A nanobody against a bacterial helix-turn-helix domain protein

The target is a bacterial helix-turn-helix domain protein, or possibly one domain of it, with this sequence: MTNKVEMGSPNVFTDLGFPPQEAEALRIRADLMLTLRNLIRSRNWDINQATQNLEESPETIQALLQGKIAQFPIDQLIIMLTRAGMTVHIEVLPNVA

The site considered here consists of short stretches of helix and their neighbouring loops. The binder is a nanobody with three binding loops, CDR1 to CDR3, and it starts from this sequence: QLQLVESGGGLVQAGGSMRLSCAASGTIIDYSVGWHRQAPGKQRELVARIVSGSTKYDDSVKGRFTISRDNTKNTVYLQMNSLKVEDTAVYYCAAIDVNYLEAILGGFEYWGQGTQVTVSS

This is the structural model for those sequences.
Amino acid sequence: MTNKVEMGSPNVFTDLGFPPQEAEALRIRADLMLTLRNLIRSRNWDINQATQNLEESPETIQALLQGKIAQFPIDQLIIMLTRAGMTVHIEVLPNVA
Amino acid sequence: QLQLVESGGGLVQAGGSMRLSCAASGTIIDYSVGWHRQAPGKQRELVARIVSGSTKYDDSVKGRFTISRDNTKNTVYLQMNSLKVEDTAVYYCAAIDVNYLEAILGGFEYWGQGTQVTVSS
């Protein structure tokens, strides 16, 4: 059996059974982390360049690229994105009755 | 590194019950574990999953199947009741460490070899 990760349904956060109160925060963290990994790859940064440009340790950059999402709170991901020249906007919308 | 071995499959009459077991080679407390099935000529589909004590089921099995976990035995179960001929498939156990992004995206990293379930009319 290969150790390849197989991706499931795109409606994953509610379908996975994570507690509903945590699901939105997990989705946001996943989206930010994906964006940051994609930026590193599209800019062709090696570990040393990512360490310098994002102002993080090589160990942290390795964990980011490996997808160790439990180690990255939302505020840290936003800071790293800002160091990469990105702007993060957050919108809070009311529920529609 | 995590190894999964399914057991408990076989032949059962429609309306009957069967319990599948998925034995893991190590601790699974930090894992999302899912049962999938693949019928002949069809794509593999997620049937049920358990993570952090929360469970989710495909609509086709809701109310009939129950997933559960025994962390002391590193084993996940799928109790299947009121079985139908359309439940006939190879059933696979799969798991992924919840500390990784791919788990939150709905992926699974480790897969068992599968166990055949055949429901006769």
């Amino acid at each position: 059996m290969t150790n390849k990760v197989e991706m499931g349904s795109p409606n994953v956060f509610t379908d996975l059974g994570f507690p509903p109160q945590e699901a939105e925060a997990l989705r946001i963290r996943a989206d930010l982390m994906l964006t940051l990994r994609n930026l590193i790859r599209s800019r062709n940064w090696d570990i040393n360049q990512a360490t310098q440009n994002l102002e993080e340790s090589p160990e942290t950059i390795q964990a980011l690229l490996q997808g160790k999402i439990a180690q990255f709170p939302i505020d840290q991901l936003i800071i790293m994105l800002t160091r990469a020249g990105m702007t993060v906007h957050i919108e809070v919308l009311p529920n529609v009755a | 590194q995590l190894q999964l071995v399914e057991s408990g499959g076989g032949l059962v009459q429609a309306g009957g019950s069967m319990r599948l077991s998925c034995a893991a080679s190590g601790t699974i407390i930090d894992y999302s574990v899912g049962w999938h099935r693949q019928a002949p000529g069809k794509q593999r589909e997620l049937v049920a999953r358990i993570v952090s004590g929360s469970t989710k089921y495909d609509d086709s099995v809701k109310g009939r199947f129950t997933i559960s976990r025994d962390n002391t035995k590193n084993t996940v179960y799928l109790q299947m009741n009121s079985l139908k001929v359309e439940d006939t498939a190879v059933y696979y156990c799969a798991a992924i460490d919840v500390n990784y992004l791919e788990a939150i995206l709905g992926g699974f990293e480790y897969w068992g070899q599968g166990t055949q379930v055949t429901v006769s009319s």

Residues are numbered sequentially along each chain, without an antibody numbering scheme. All structures and binding effects are computed, not measured, and may be mistaken. Each variant is made from, and compared with, the best design so far, called the parent sequence. The starting design cannot be placed reliably on the target.

With Y100T, predicted binding suffers. The change trades a large aromatic side chain in CDR3 for a short, branched one that keeps a hydroxyl. Neither design has a dependable bound structure, so no particular contact explains the loss.

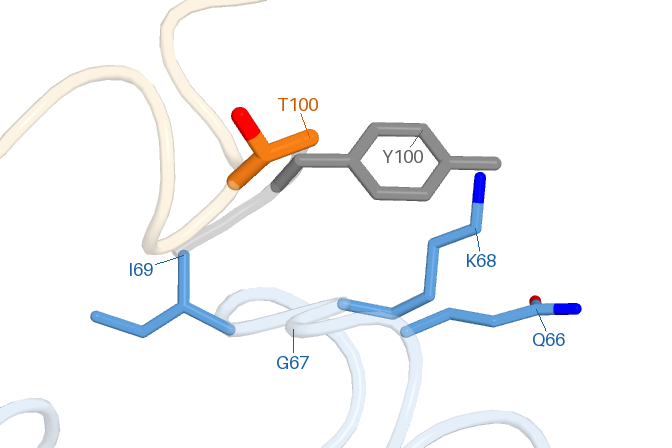
Y100T near target Gln66, Gly67, Lys68 and Ile69, with the old side chain gray, the new one orange and target residues blue. Each close-up shows one of several predicted models, with close polar atoms joined by dashes; the text goes by what most predictions agree on, which may be fewer bonds.

For binding to the target, Y100F+L101D is predicted to be detrimental. CDR3 loses a hydroxyl at one position and gains a negative charge in place of a hydrophobic group at the next. The complex remains uncertain, and the two effects cannot be separated.

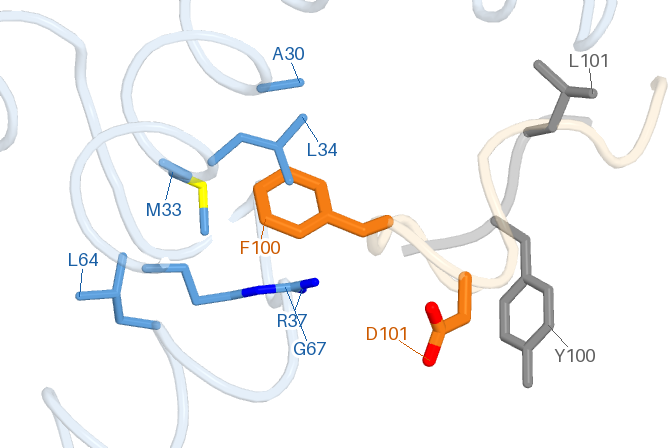
Y100F+L101D near target Ala30, Met33, Leu34 and Arg37, with the old binder laid onto the new pose.

The R49G variant is expected to bind less tightly than the parent sequence. It removes a long, positively charged side chain from CDR2 and loosens the backbone, but there is no trustworthy interface to show which matters.

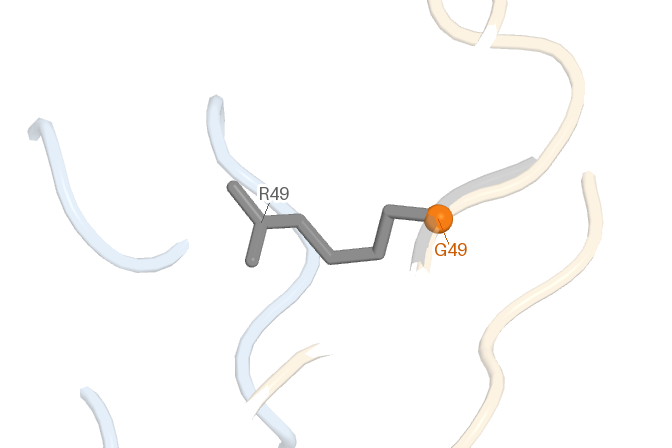
R49G, with the old binder laid onto the new pose and no target residue close enough to draw.

R49L+L101Q, in CDR2 and CDR3, disfavors binding in the prediction. A charged position becomes hydrophobic and a hydrophobic one becomes polar. Again no contacts can be assigned, and the starting design remains the parent sequence.

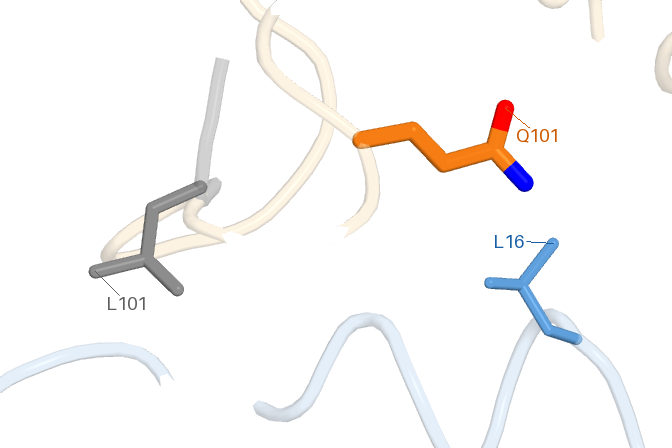
L101Q near target Leu16, with the old binder laid onto the new pose.

With K56Y in place, predicted binding rises sharply. The nanobody now takes up a defined position on the target, yet its new CDR2 tyrosine makes no consistent contact there. Direct contacts therefore do not explain the gain, which may be indirect. This variant becomes the parent sequence.

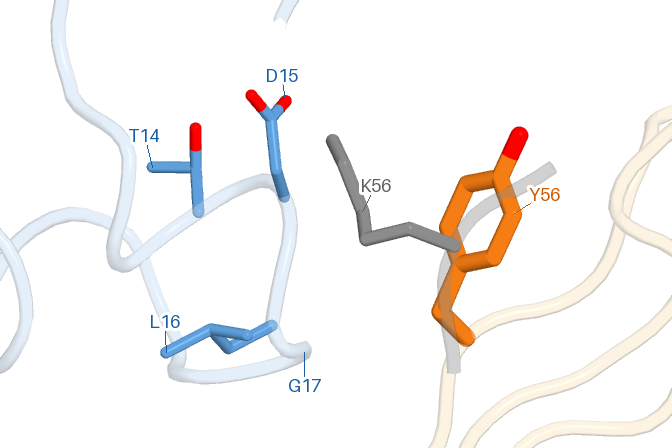
K56Y near target Thr14, Asp15, Leu16 and Gly17.

The L101N variant, modelled with the target, appears to be a much weaker binder. In the parent sequence, Leu101 of CDR3 nestles among target Ala30, Met33, Leu34, Gly67 and Ile69, and forms a backbone hydrogen bond with Gly67. With asparagine, the defined binding mode disappears. A polar amide probably finds too little in this largely hydrophobic pocket to repay the loss of its water.

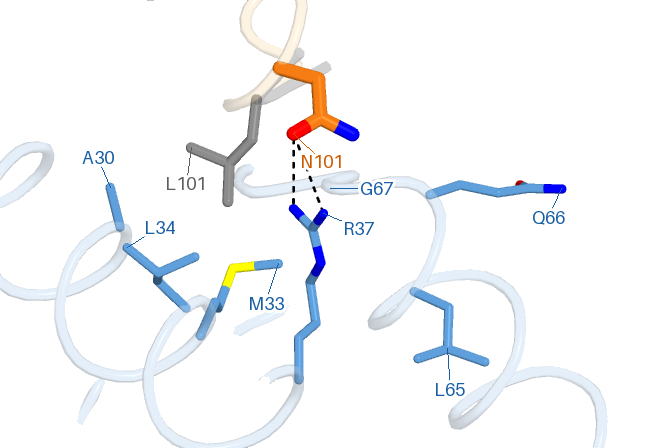
L101N near target Ala30, Met33, Leu34 and Gly67.

In the case of Y100M+L105F, computed binding suffers badly. Before the changes, binder Tyr100 lies against target Lys68 and binder Leu105 against target Leu34; afterwards no reliable complex emerges. Both new CDR3 side chains are hydrophobic, which suggests that shape also matters, though this pair alone cannot show where.

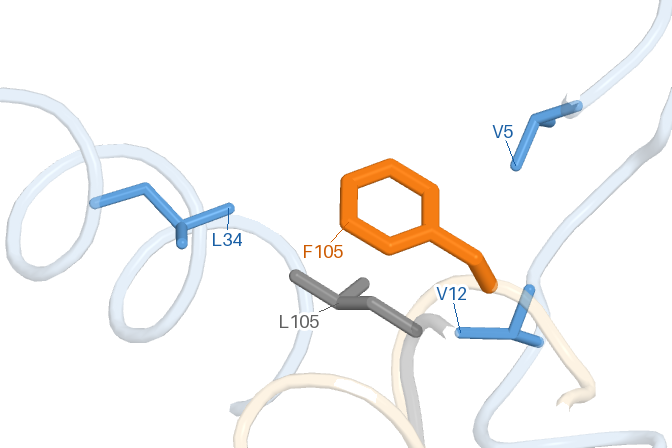
L105F, from the paired change, near target Val5, Val12 and Leu34.

For predicted binding, L105F alone is highly detrimental. Replacing the leucine that touches target Leu34 is enough to unsettle the complex, even with binder Tyr100 intact. A larger, rigid ring may not fit where two leucines meet.

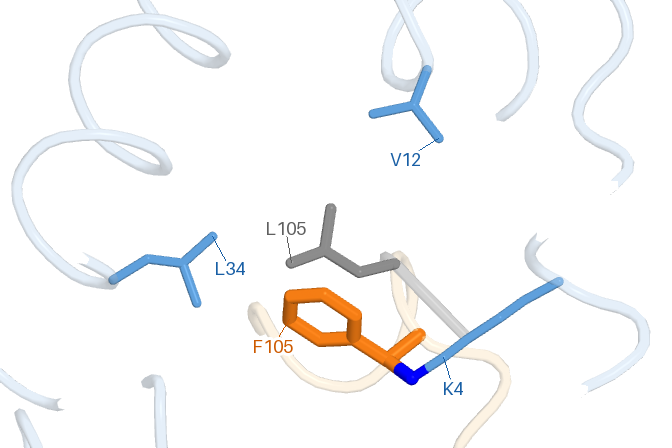
L105F near target Lys4, Val12 and Leu34.

The I104P+F108W variant is expected to bind far less tightly than the parent sequence. In CDR3, Ile104 rests on target Val12, Phe13 and Leu16, while Phe108 meets target Lys4. The variant has no settled position. Proline could leave that hydrophobic patch poorly covered or distort the loop, and tryptophan could be too bulky; either might be responsible.

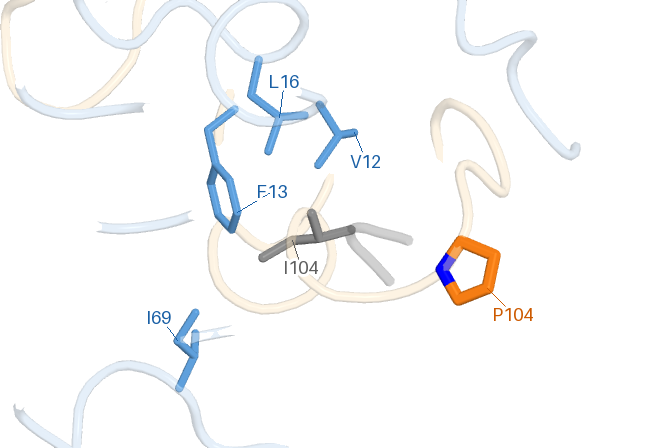
I104P near target Val12, Phe13, Leu16 and Ile69, with the variant laid onto the earlier design's pose.

Y100H, within CDR3, strongly disfavors modelled binding. Tyrosine here leans on target Lys68, whereas histidine leaves the whole arrangement in doubt. A broad, electron-rich ring suits both the hydrocarbon stem and the charge of a lysine, and the smaller, more polar imidazole is plausibly a poor substitute.

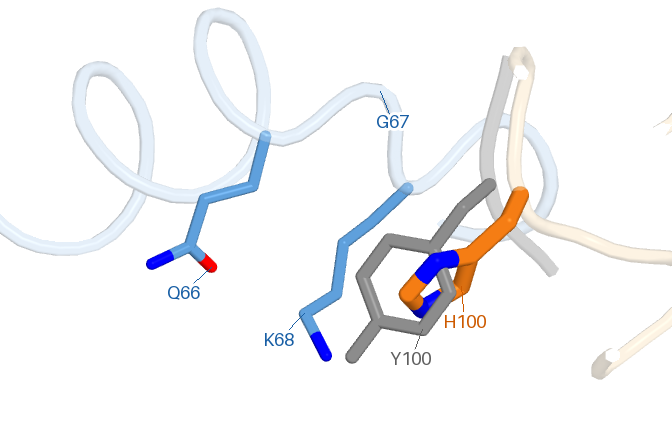
Y100H near target Gln66, Gly67 and Lys68.

With G107P+E109D in place, predicted binding falls steeply. In the parent sequence, these CDR3 residues hold the target's N-terminal stretch: Gly107 forms a backbone hydrogen bond with target Val5, and Glu109 forms one with target Asn3 while also touching Val5. The variant cannot be placed with confidence. Proline restricts the backbone and lacks an amide hydrogen, and aspartate has a shorter reach, so both may contribute.

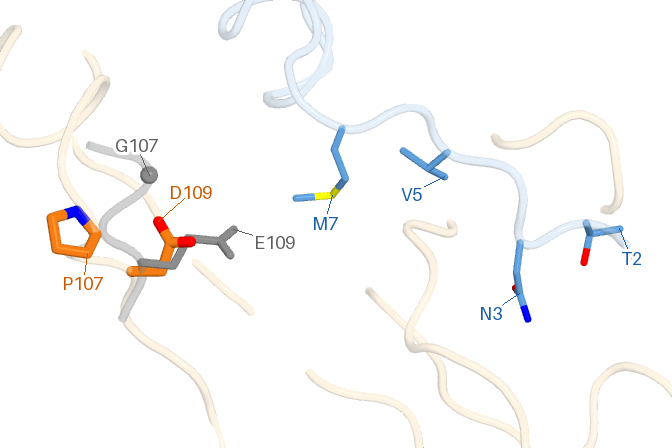
G107P+E109D near target Thr2, Asn3, Val5 and Met7.

The R49G variant, now modelled on the parent sequence carrying Tyr56, seems a much weaker binder. Arg49 in CDR2 lies against target Leu16 and donates a hydrogen bond to the backbone of target Asp15. Glycine has no side chain to do either, a likely reason that the complex loses definition. The change is thus unfavorable in both backgrounds.

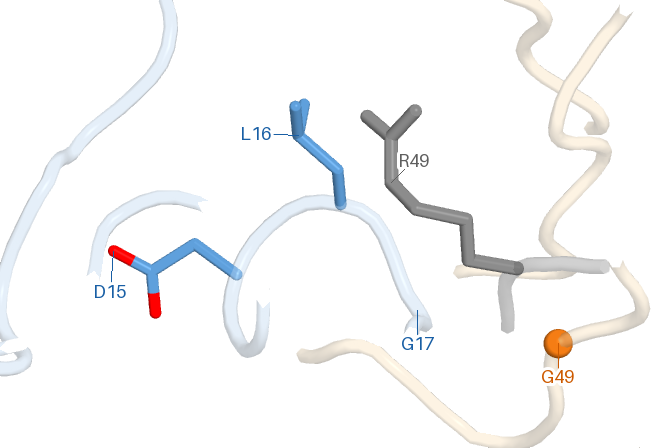
R49G near target Asp15, Leu16 and Gly17.

With S54G+A103P, predicted binding improves. Ser54 in CDR2 sits against target Pro19, whereas glycine only grazes that residue and target Gly17. Nearby, binder Thr55 gains a backbone hydrogen bond with target Gly17, and binder Tyr56 now reaches target Asp15. Position 103 in CDR3 makes no lasting contact before or after. Glycine may let CDR2 settle closer, and proline may stiffen CDR3, but neither is tested alone. Both changes are carried forward.

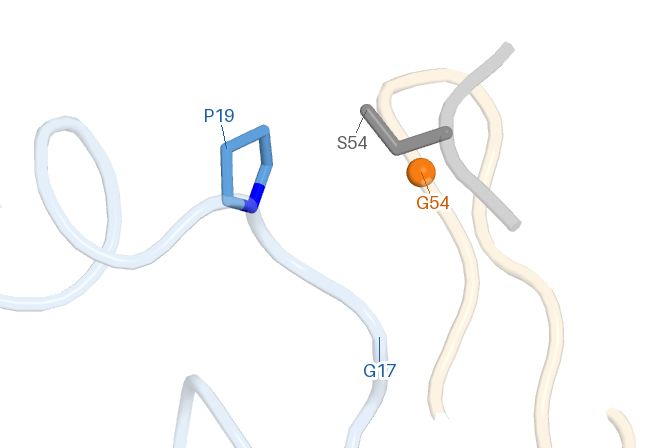
S54G near target Gly17 and Pro19.

For binding to the target, Y56K+N99R is computed to be beneficial. The restored Lys56 in CDR2 keeps the contact with target Asp15 and adds a salt bridge to it. In CDR3, Arg99 makes the same backbone hydrogen bond with target Ile69 as asparagine does. The charge pairing is a plausible source of the gain, although arginine may share in it. Evidently the defined complex does not require Tyr56 in this background. Both changes enter the parent sequence.

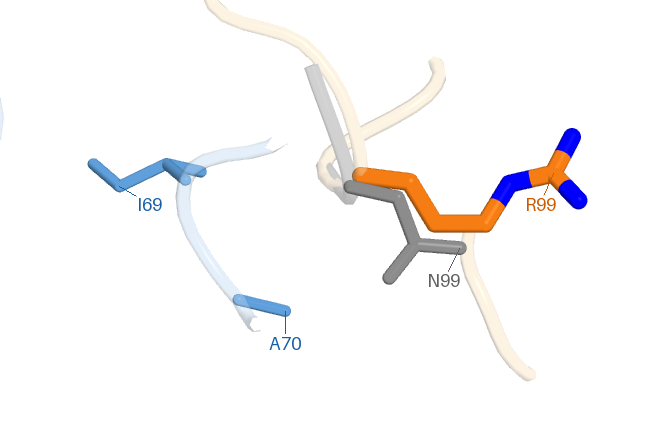
N99R near target Ile69 and Ala70.

The G54H+I96M variant is predicted to bind far less tightly than the parent sequence. His54 in CDR2 presses on target Pro19, and Met96 in CDR3 keeps isoleucine's contact with target Leu16. Binder Arg49 gains contacts with target Asp15 and Gly17, including a hydrogen bond to the Asp15 backbone. However, binder Thr55 loses its hydrogen bond to target Gly17, and binder Lys56 its salt bridge. The added contacts apparently fail to make up for these, though which change causes the rearrangement is unresolved.

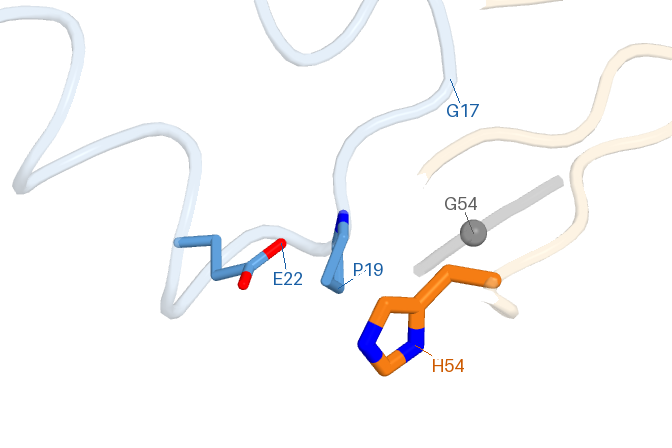
G54H near target Gly17, Pro19 and Glu22.

R99V+E102A, within CDR3, strongly disfavors predicted binding. In the parent sequence, Arg99 bonds through its backbone to target Ile69, and Glu102 forms a salt bridge with target Arg37. The variant finds no convincing binding mode. Alanine cannot supply the negative charge, and branched valine might alter the backbone's preferred shape, so either change could be costly.

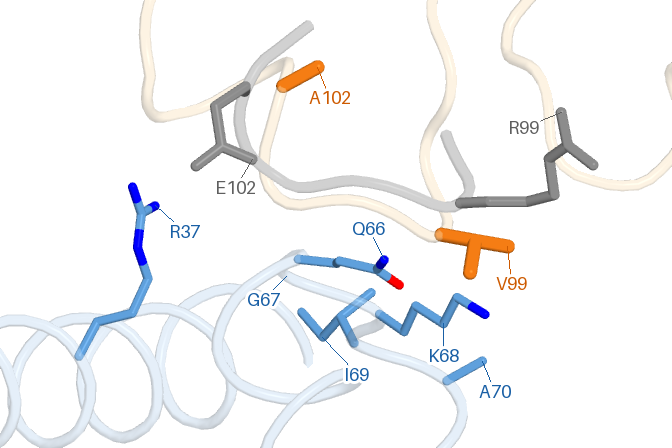
R99V+E102A near target Arg37, Lys68, Ile69 and Ala70.

With T55S+L101H in place, computed binding drops sharply, and the nanobody's position becomes uncertain. Serine could in principle preserve the backbone bond from CDR2 to target Gly17, whereas histidine brings a polar ring to the pocket lined by target Ala30, Met33, Leu34 and Ile69. The earlier L101N result makes the loss of leucine the likelier cause, without clearing T55S.

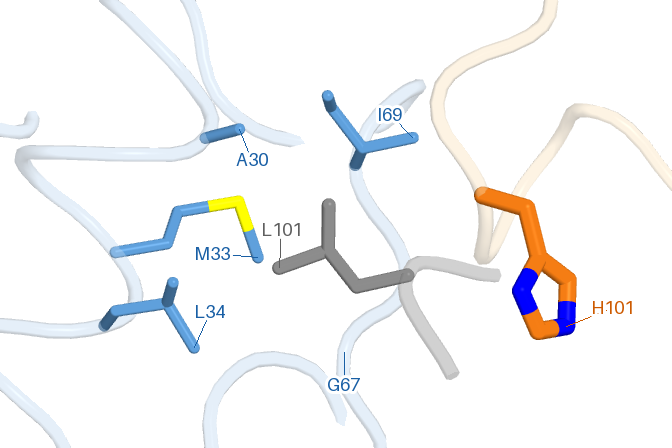
L101H near target Ala30, Met33, Leu34 and Ile69, with the variant laid onto the earlier design's pose.

The S32T+T55D variant, modelled in the complex, appears to be a weaker binder. Thr32 in CDR1, like serine, touches target Leu16 and hydrogen bonds to its backbone, and Asp55 in CDR2 retains the backbone bond with target Gly17. Binder Arg49 gains a hydrogen bond to the backbone of target Asp15, but binder Ile96 loses touch with target Leu16. The extra methyl group may disturb packing, or the new charge may be unwelcome near target Asp15; the contacts do not settle the question.

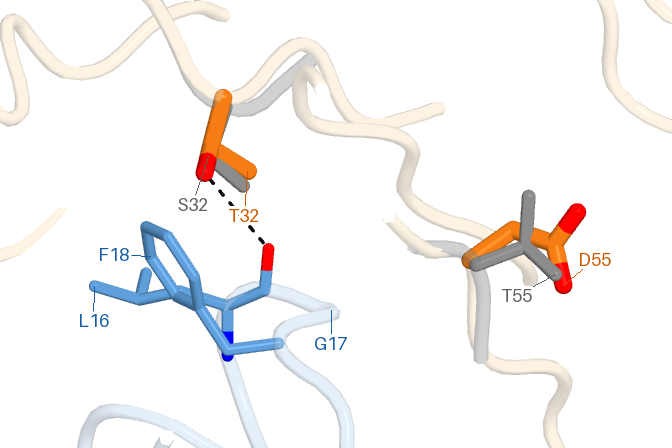
S32T+T55D near target Leu16, Gly17 and Phe18.

In the case of R49F+Y100Q, predicted binding suffers greatly. Arg49 in CDR2 adjoins target Leu16 and Tyr100 in CDR3 adjoins target Lys68, and with both replaced no dependable complex remains. Phenylalanine lacks arginine's flexibility and charge, and glutamine lacks tyrosine's ring. Earlier single changes suggest that both positions are sensitive.

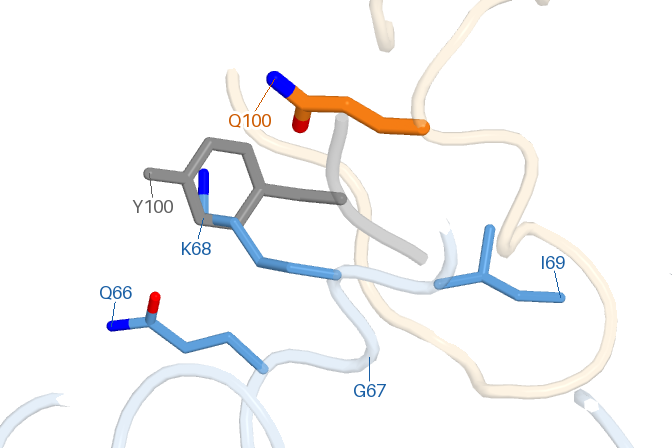
Y100Q near target Gln66, Gly67, Lys68 and Ile69.

The best design overall is the one produced by Y56K+N99R. It differs from the start by S54G+N99R+A103P, since position 56 has returned to lysine. It is predicted to bind far better than the starting design, with moderate confidence in the modelled interface. Its sequence is: QLQLVESGGGLVQAGGSMRLSCAASGTIIDYSVGWHRQAPGKQRELVARIVSGGTKYDDSVKGRFTISRDNTKNTVYLQMNSLKVEDTAVYYCAAIDVRYLEPILGGFEYWGQGTQVTVSS

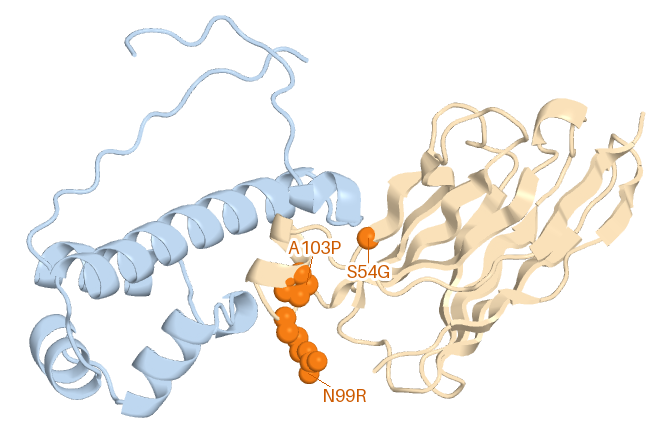
The final complex, with the target pale blue, the binder pale orange and the changes S54G+N99R+A103P as orange spheres.

The predictions favor a binder that covers two hydrophobic patches with aliphatic side chains. Binder Leu101 fills the pocket at target Ala30, Met33, Leu34 and Ile69, with binder Leu105 alongside, while binder Ile104 covers target Val12, Phe13 and Leu16. Binder Ser32, Arg49 and Ile96 also gather around target Leu16, and binder Val51 and Val98, neither of them varied, meet target Phe18.

Around this core, the favored design places Tyr100 against target Lys68 and offers complementary charges, Lys56 for target Asp15 and Glu102 for target Arg37. Backbone hydrogen bonds join binder positions 55 and 99 to target Gly17 and Ile69. Binder Gly54, Arg99 and Pro103 are supported only as members of paired changes.

The predictions argue against a polar residue at binder position 101, a bulky ring at 105, and giving up Tyr100 or Arg49. Paired changes also caution against proline at 104 or 107, histidine at 54, and removing the charge at 102. Keeping the existing hydrophobic fit, backbone bonds and charge pairs is favored over simply adding contacts.